Biochemist: The target is an archaeal thioredoxin: MLKRTSKSEQENRVEYPDSPVYVNDSTLEETVRKYPLLLVDFYADWCAPCKMVAPVLEEIVRRDLHGKLVVAKINVDENSKSAMKYQAMSIPTMIIFKNGQIVERIVGALPKSAILSKIRRYL

The starting nanobody, numbered sequentially along its chain, is: DVQLVESGGGVVQPGGSLRLSCVASGYLSRFPLVGWYRQAPGKEREKVAHIFNDGSTNYADSAKGRFTISRDESKNTVYLQMNSLRPEDTAAYYCRAVDLSSFQLYWGQGTLVTVSS

A model of the two together, with the target as the first chain:
Amino acid sequence: MLKRTSKSEQENRVEYPDSPVYVNDSTLEETVRKYPLLLVDFYADWCAPCKMVAPVLEEIVRRDLHGKLVVAKINVDENSKSAMKYQAMSIPTMIIFKNGQIVERIVGALPKSAILSKIRRYL
Amino acid sequence: DVQLVESGGGVVQPGGSLRLSCVASGYLSRFPLVGWYRQAPGKEREKVAHIFNDGSTNYADSAKGRFTISRDESKNTVYLQMNSLRPEDTAAYYCRAVDLSSFQLYWGQGTLVTVSS
Repeated sequence: MLKRTSKSEQENRVEYPDSPVYVNDSTLEETVRKYPLLLVDFYADWCAPCKMVAPVLEEIVRRDLHGKLVVAKINVDENSKSAMKYQAMSIPTMIIFKNGQIVERIVGALPKSAILSKIRRYL
Repeated sequence: DVQLVESGGGVVQPGGSLRLSCVASGYLSRFPLVGWYRQAPGKEREKVAHIFNDGSTNYADSAKGRFTISRDESKNTVYLQMNSLRPEDTAAYYCRAVDLSSFQLYWGQGTLVTVSS
């Protein structure tokens, strides 16, 4: 009955965010499926190197790779299921998904150029 | 190598109390953030409580008002006092310590708490 309306709304999901999105254990998997190229940043509020990486990821999403990359952030203190599933045993840990598949794993803070270099392999 | 040893689990009646202990190898001051987590059968591991070296704490909603986390530097131990226990508190309880020099997360092996009549 509302199939046509739902299909139209689903097809209007081409808009890319200009800043990182926050996900949790309930929403991570759908986010992985939604975007062709996704970087997931596993972090915690107490993690100083996570805080150093955060503005780098914001800049990459907003400027360098806007419309090409989505960054999702997930807090390991509140989302133990995802942290354990993806083996985020130290933080920050960043995982790059291409079409729903893990293609890269970055452990620890890296300079912007190193992070960009790894992402660009999959554009 | 980091070792965390939990103890104090057991079987208790609803409404009862238990105190869990997590003893850290070496000095507790190495771990300015320690927490208790739990995993019930068929469920995800979830945060129960955190304690920082400045004494500040953070509790899951399910623990507020019933559980108290504390640390004793002289015994290298973090405690979880659990009061007014309910059957839904039945779980394996795990200690997690954070080493802020490496940002590594260390887990203990767990201690089982069963709340049943």

Structural biologist: All structures and binding effects here are computed predictions, not laboratory measurements.

Biochemist: The first trial makes F52Y, R96Y and L100F in the binder. What happens?

Structural biologist: Originally, R96 forms a salt bridge with target D77, L100 rests against target W46, and F52 has no steady partner. Predicted affinity is far lower, with no reliable pose. Losing the charge pair is a plausible cause.

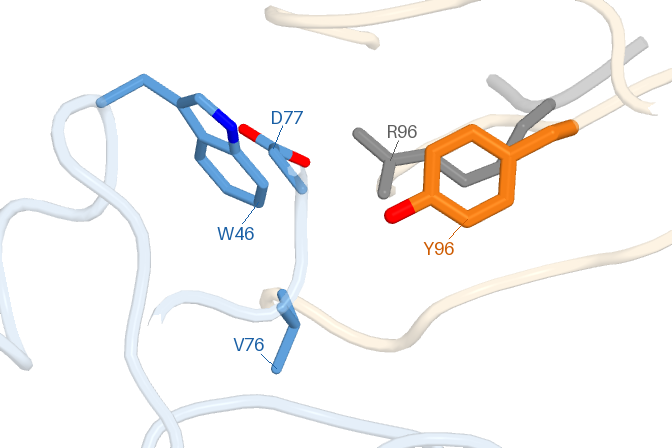
R96Y near target W46, V76 and D77, with the old side chain gray, the new one orange and target residues blue. In every panel, a dashed line is a polar contact in that particular model; the text counts only contacts that most of the models share.

Biochemist: What about R96L, V98T and L100P?

Structural biologist: These replace the bridging arginine and two residues touching target W46. They are predicted to diminish binding sharply. No dependable complex emerges, and proline may distort CDR3 besides.

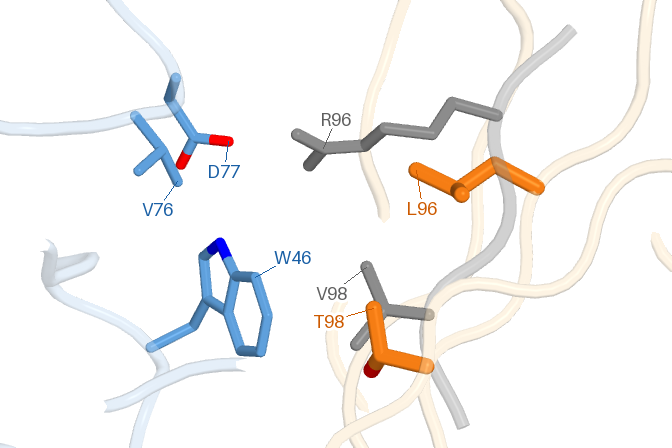
R96L and V98T beside target W46, V76 and D77.

Biochemist: And R96G with L105I?

Structural biologist: R96 pairs with target D77, while L105 contacts target W46 and M89, sharing a backbone hydrogen bond with the latter. The variant is far inferior by the score. Its placement is uncertain, possibly again for lack of the salt bridge.

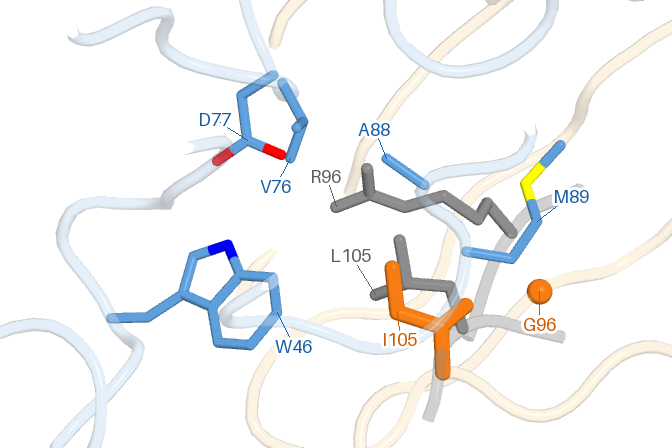
L105I and R96G near target W46, D77 and M89.

Biochemist: How do F103Y and L105F fare?

Structural biologist: F103 lies against target W46, C47 and P49, with a backbone hydrogen bond to I91; L105 meets target W46 and M89. The pair is predicted to boost binding, giving the best design so far. Both backbone bonds persist, Y103 adds packing against target I91, and F105 adds target V76, S90 and I91. The larger side chains probably cover this mostly nonpolar patch better, though neither can take sole credit.

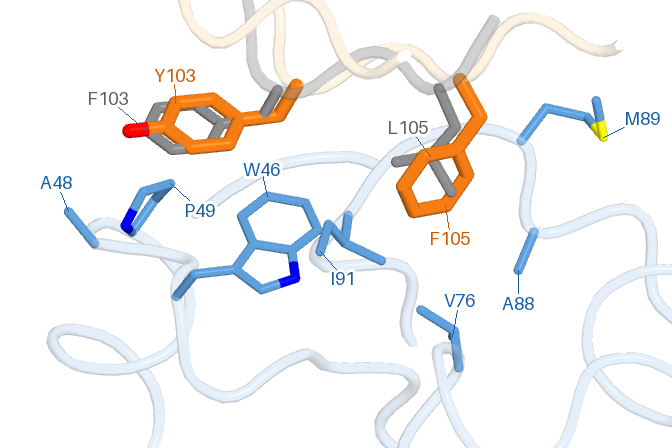
F103Y and L105F against target W46, P49, V76, M89 and I91.

Biochemist: Building on that, what do R96K and Y103N do?

Structural biologist: R96 bridges to target D77, and Y103 covers target W46, C47, P49 and I91. Predicted affinity is much lower, and the pose is unresolved. Lysine keeps the charge, so its different geometry or the missing ring may be responsible.

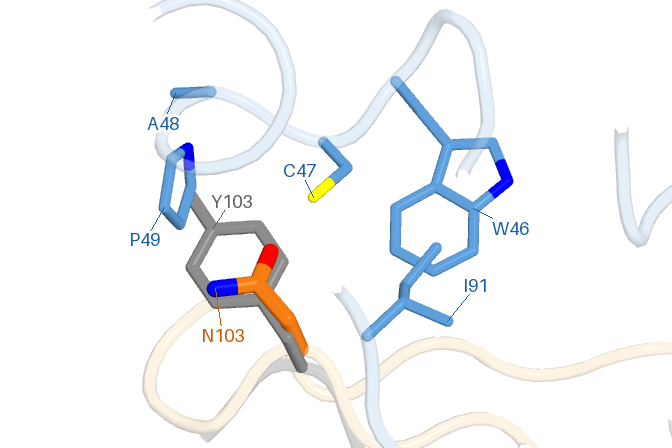
Y103N beside target W46, C47, P49 and I91.

Biochemist: And R96E, L100V and Y103D?

Structural biologist: The same arginine and tyrosine change, along with L100, which touches target W46. By the score this is far inferior, with no trustworthy pose. Glutamate could repel target D77, and aspartate seems ill suited to a nonpolar patch.

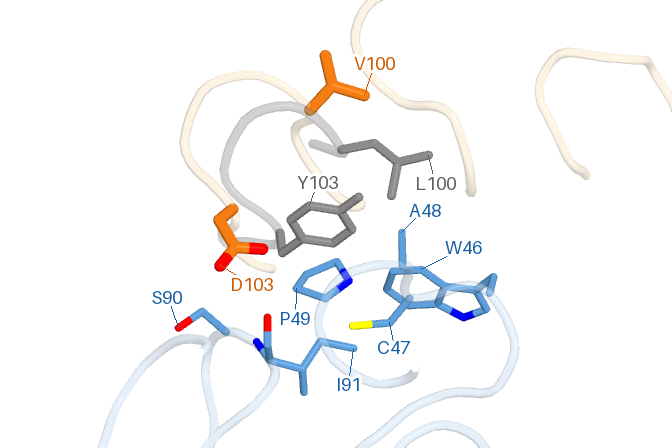
Y103D and L100V, laid onto the earlier design's pose, near target W46, P49 and I91.

Biochemist: What comes of L33D with Y103W?

Structural biologist: Both old residues touch target W46, the tyrosine also reaching C47, P49 and I91. Predicted affinity is lower. W103 gains target A48 but loses packing on I91, keeping the backbone bond. D33 still touches target W46 but sits near D77, where like charges probably repel.

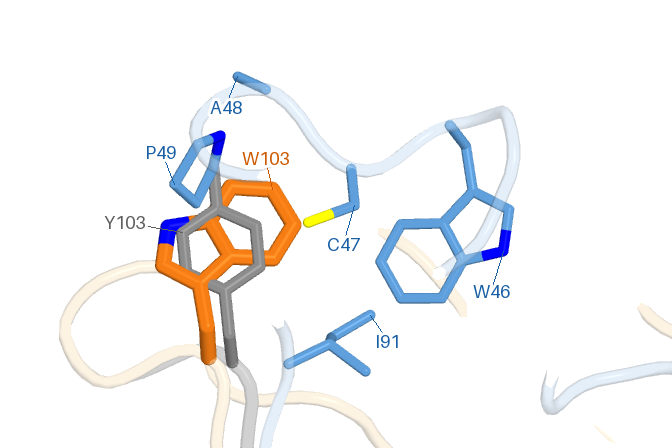
Y103W among target W46, A48, P49 and I91.

Biochemist: How about F52L and Q104L?

Structural biologist: In the best design so far, F52 leans on target W46, and Q104 grazes target M89 and S90. The substitutions are predicted to diminish binding greatly. L52 loses its contact, L104 settles against target S90, and binder H50 leaves target D77. Binder P32, L33 and Y37 gain contacts with target W46, D77 and S80 respectively, which apparently fail to compensate.

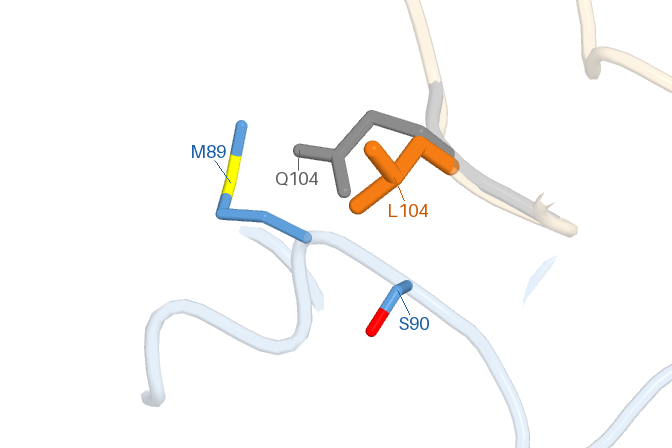
Q104L beside target M89 and S90.

Biochemist: And L33M with Y103F?

Structural biologist: L33 touches target W46, and Y103 spans target W46, C47, P49 and I91. The result is inferior by the score. M33 keeps its contact, while F103 retains the backbone bond to target I91 but loses the packing there, which may explain the decline.

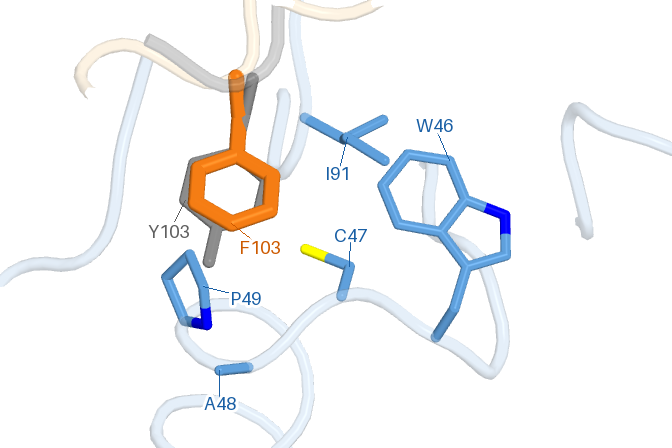
Y103F near target W46, P49 and I91.

Biochemist: What follows from F52L, Y103T and F105W?

Structural biologist: All three old rings contact target W46, and Y103 and F105 also reach target I91. Predicted affinity is far lower, without a credible pose. Removing two rings and enlarging the third probably spoils the fit.

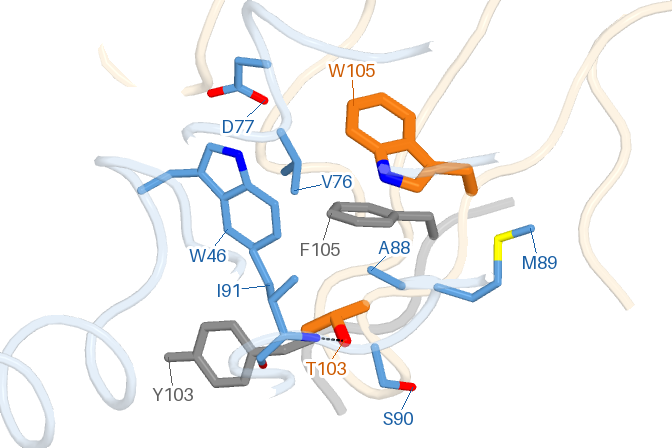
F105W and Y103T near target W46, V76, M89 and I91.

Biochemist: What about L33Y and S56D?

Structural biologist: L33 sits against target W46, while S56 has no lasting contact. This trial is predicted to diminish binding markedly. No clear pose results, so crowding by tyrosine is only a guess.

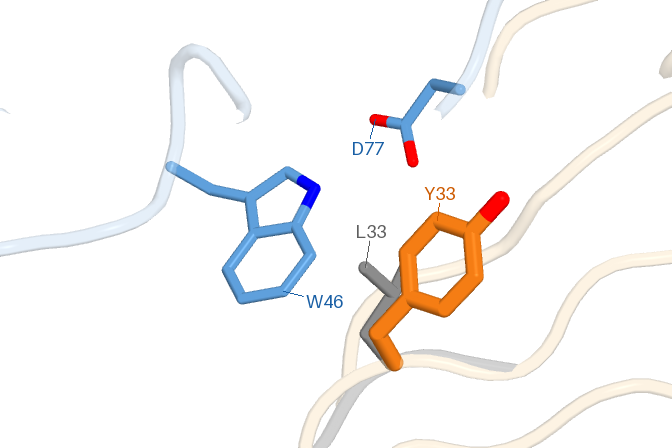
L33Y, laid onto the earlier design's pose, beside target W46 and D77.

Biochemist: And H50N, F52L and Y103N?

Structural biologist: H50 contacts target D77, and the other two flank target W46. The variant is much inferior by the score and cannot be placed reliably. The smaller side chains probably give up too much packing.

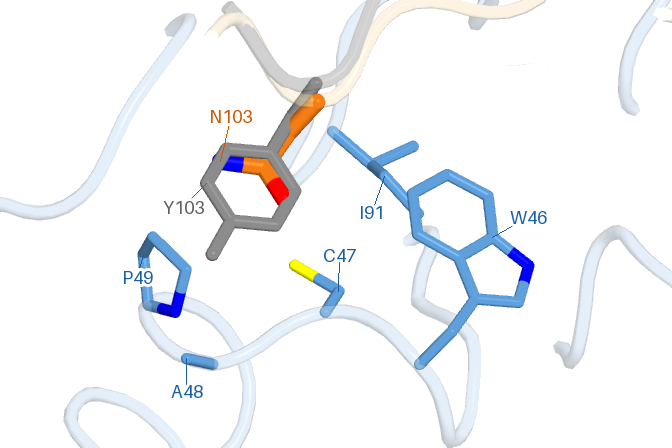
Y103N facing target W46, P49 and I91.

Biochemist: How do Y103F, Q104E and F105L compare?

Structural biologist: The old rings cover target W46 and I91, while Q104 brushes target M89 and S90. Predicted affinity is far lower, with no settled pose. This amounts to the starting design plus Q104E, and the start does have a defined pose, suggesting glutamate is unfavorable here.

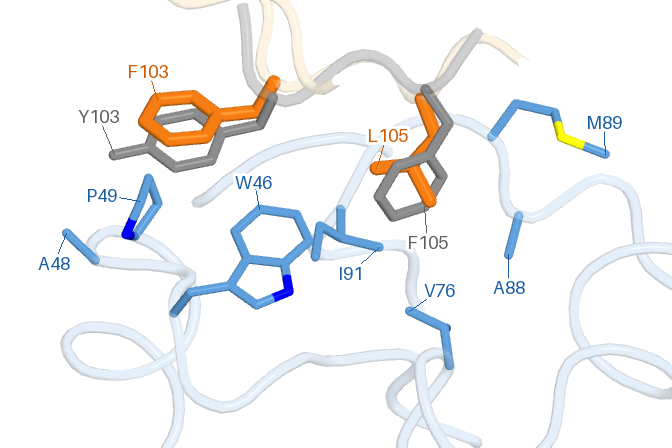
Y103F and F105L near target W46, P49, M89 and I91.

Biochemist: What of R96T, Q104L and F105Y?

Structural biologist: R96 pairs with target D77, Q104 skims target M89 and S90, and F105 nestles among target W46, V76, M89, S90 and I91. The combination is predicted to diminish binding steeply, leaving the pose uncertain. The lost salt bridge or a buried hydroxyl could be responsible.

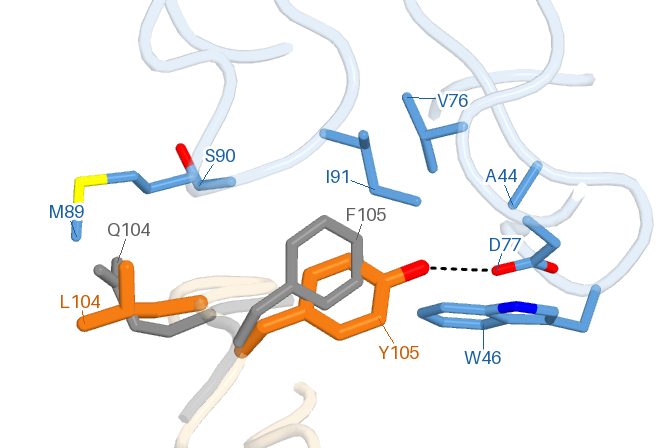
F105Y and Q104L near target W46, V76, M89 and S90.

Biochemist: And V98T with Y103W?

Structural biologist: Both old residues contact target W46, the tyrosine extending to C47, P49 and I91. By the score, the variant is inferior. Those contacts survive and W103 adds target A48, but binder F105 loses target S90. The bulkier ring may shift the loop, or threonine may be too polar.

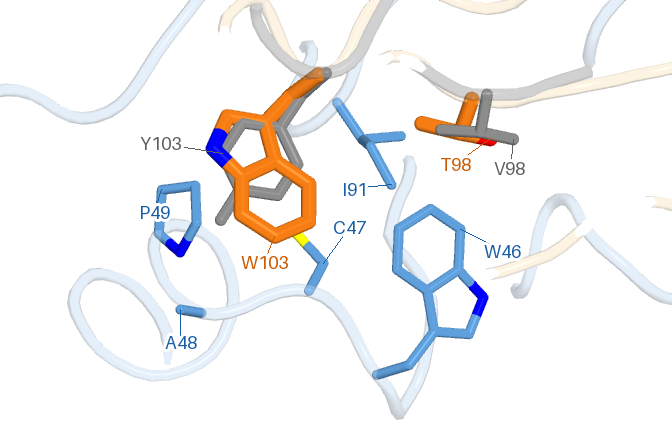
Y103W and V98T beside target W46, A48, P49 and I91.

Biochemist: What happens with Y103K and F105G?

Structural biologist: Those aromatic residues cover the nonpolar patch and make backbone bonds to target I91 and M89. Predicted affinity is much lower, and no convincing complex forms. Lysine and glycine probably cannot replace the packing that steadies those bonds.

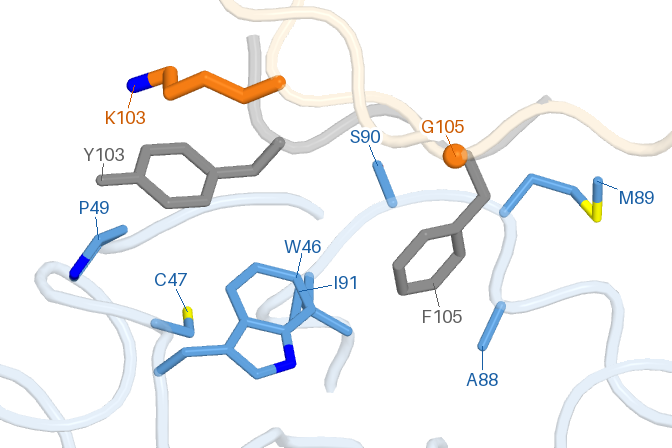
Y103K and F105G, laid onto the earlier design's pose, near target W46, M89 and I91.

Biochemist: How about P32V, L33V and Q104R?

Structural biologist: P32 has no steady partner, L33 touches target W46, and Q104 grazes target M89 and S90. Predicted affinity is far higher, making this the best design so far. Both valines contact target W46 and R104 remains peripheral, while binder F105 loses target W46 and S90. CDR1 may fit the tryptophan better, but the contacts do not fully explain so large a gain.

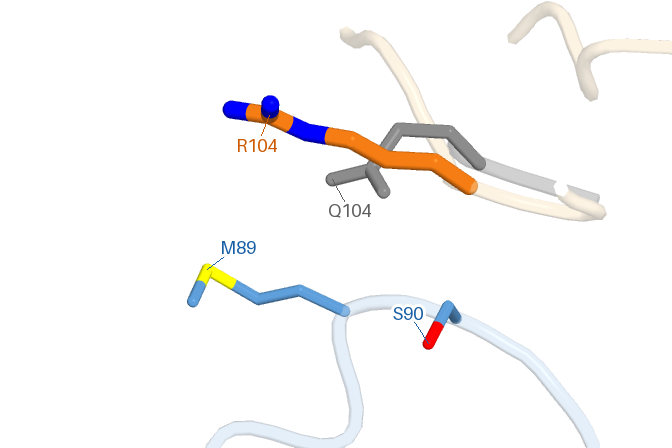
Q104R beside target M89 and S90.

Biochemist: From there, what do V98A and L100K do?

Structural biologist: V98 touches target W46, and L100 by now has no steady contact. The pair is superior by the score and is carried forward. A98 keeps its contact, K100 has no steady partner, and binder F105 regains target W46. Alanine may make room for that ring, while lysine may suit an exposed position.

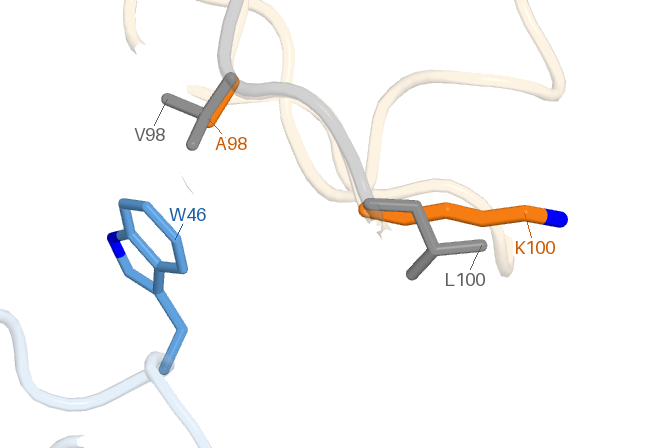
V98A and L100K with target W46.

Biochemist: Which design is best overall?

Structural biologist: The one carrying P32V, L33V, V98A, L100K, F103Y, Q104R and L105F. Its predicted affinity is far higher than at the start, and its interface is confidently modelled: DVQLVESGGGVVQPGGSLRLSCVASGYLSRFVVVGWYRQAPGKEREKVAHIFNDGSTNYADSAKGRFTISRDESKNTVYLQMNSLRPEDTAAYYCRAADKSSYRFYWGQGTLVTVSS

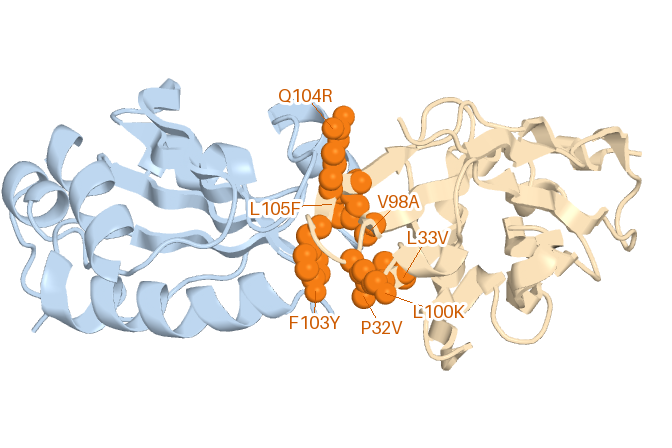
The whole final complex, target pale blue and binder pale orange, with side chains that differ from the start as orange spheres.

Biochemist: So what does this target want from a binder?

Structural biologist: The predictions favor surrounding target W46 with compact nonpolar side chains at binder positions 32, 33 and 98, and aromatic rings at 52, 103 and 105. Binder Y103 and F105 also cover the neighboring patch and form backbone hydrogen bonds with target I91 and M89.

At the acidic edge, they favor binder R96, Y37 and H50 around target D77, and binder K47 paired with target E78. Framework residues E44 and R45 meet the target helix bearing S80, K81 and M84.

Variants fare worse in the predictions when they replace binder R96, remove those rings, put tryptophan at 103 or 105, or bring acidic residues to 33, 103 or 104. Since every trial combines substitutions, each single-position preference remains an inference.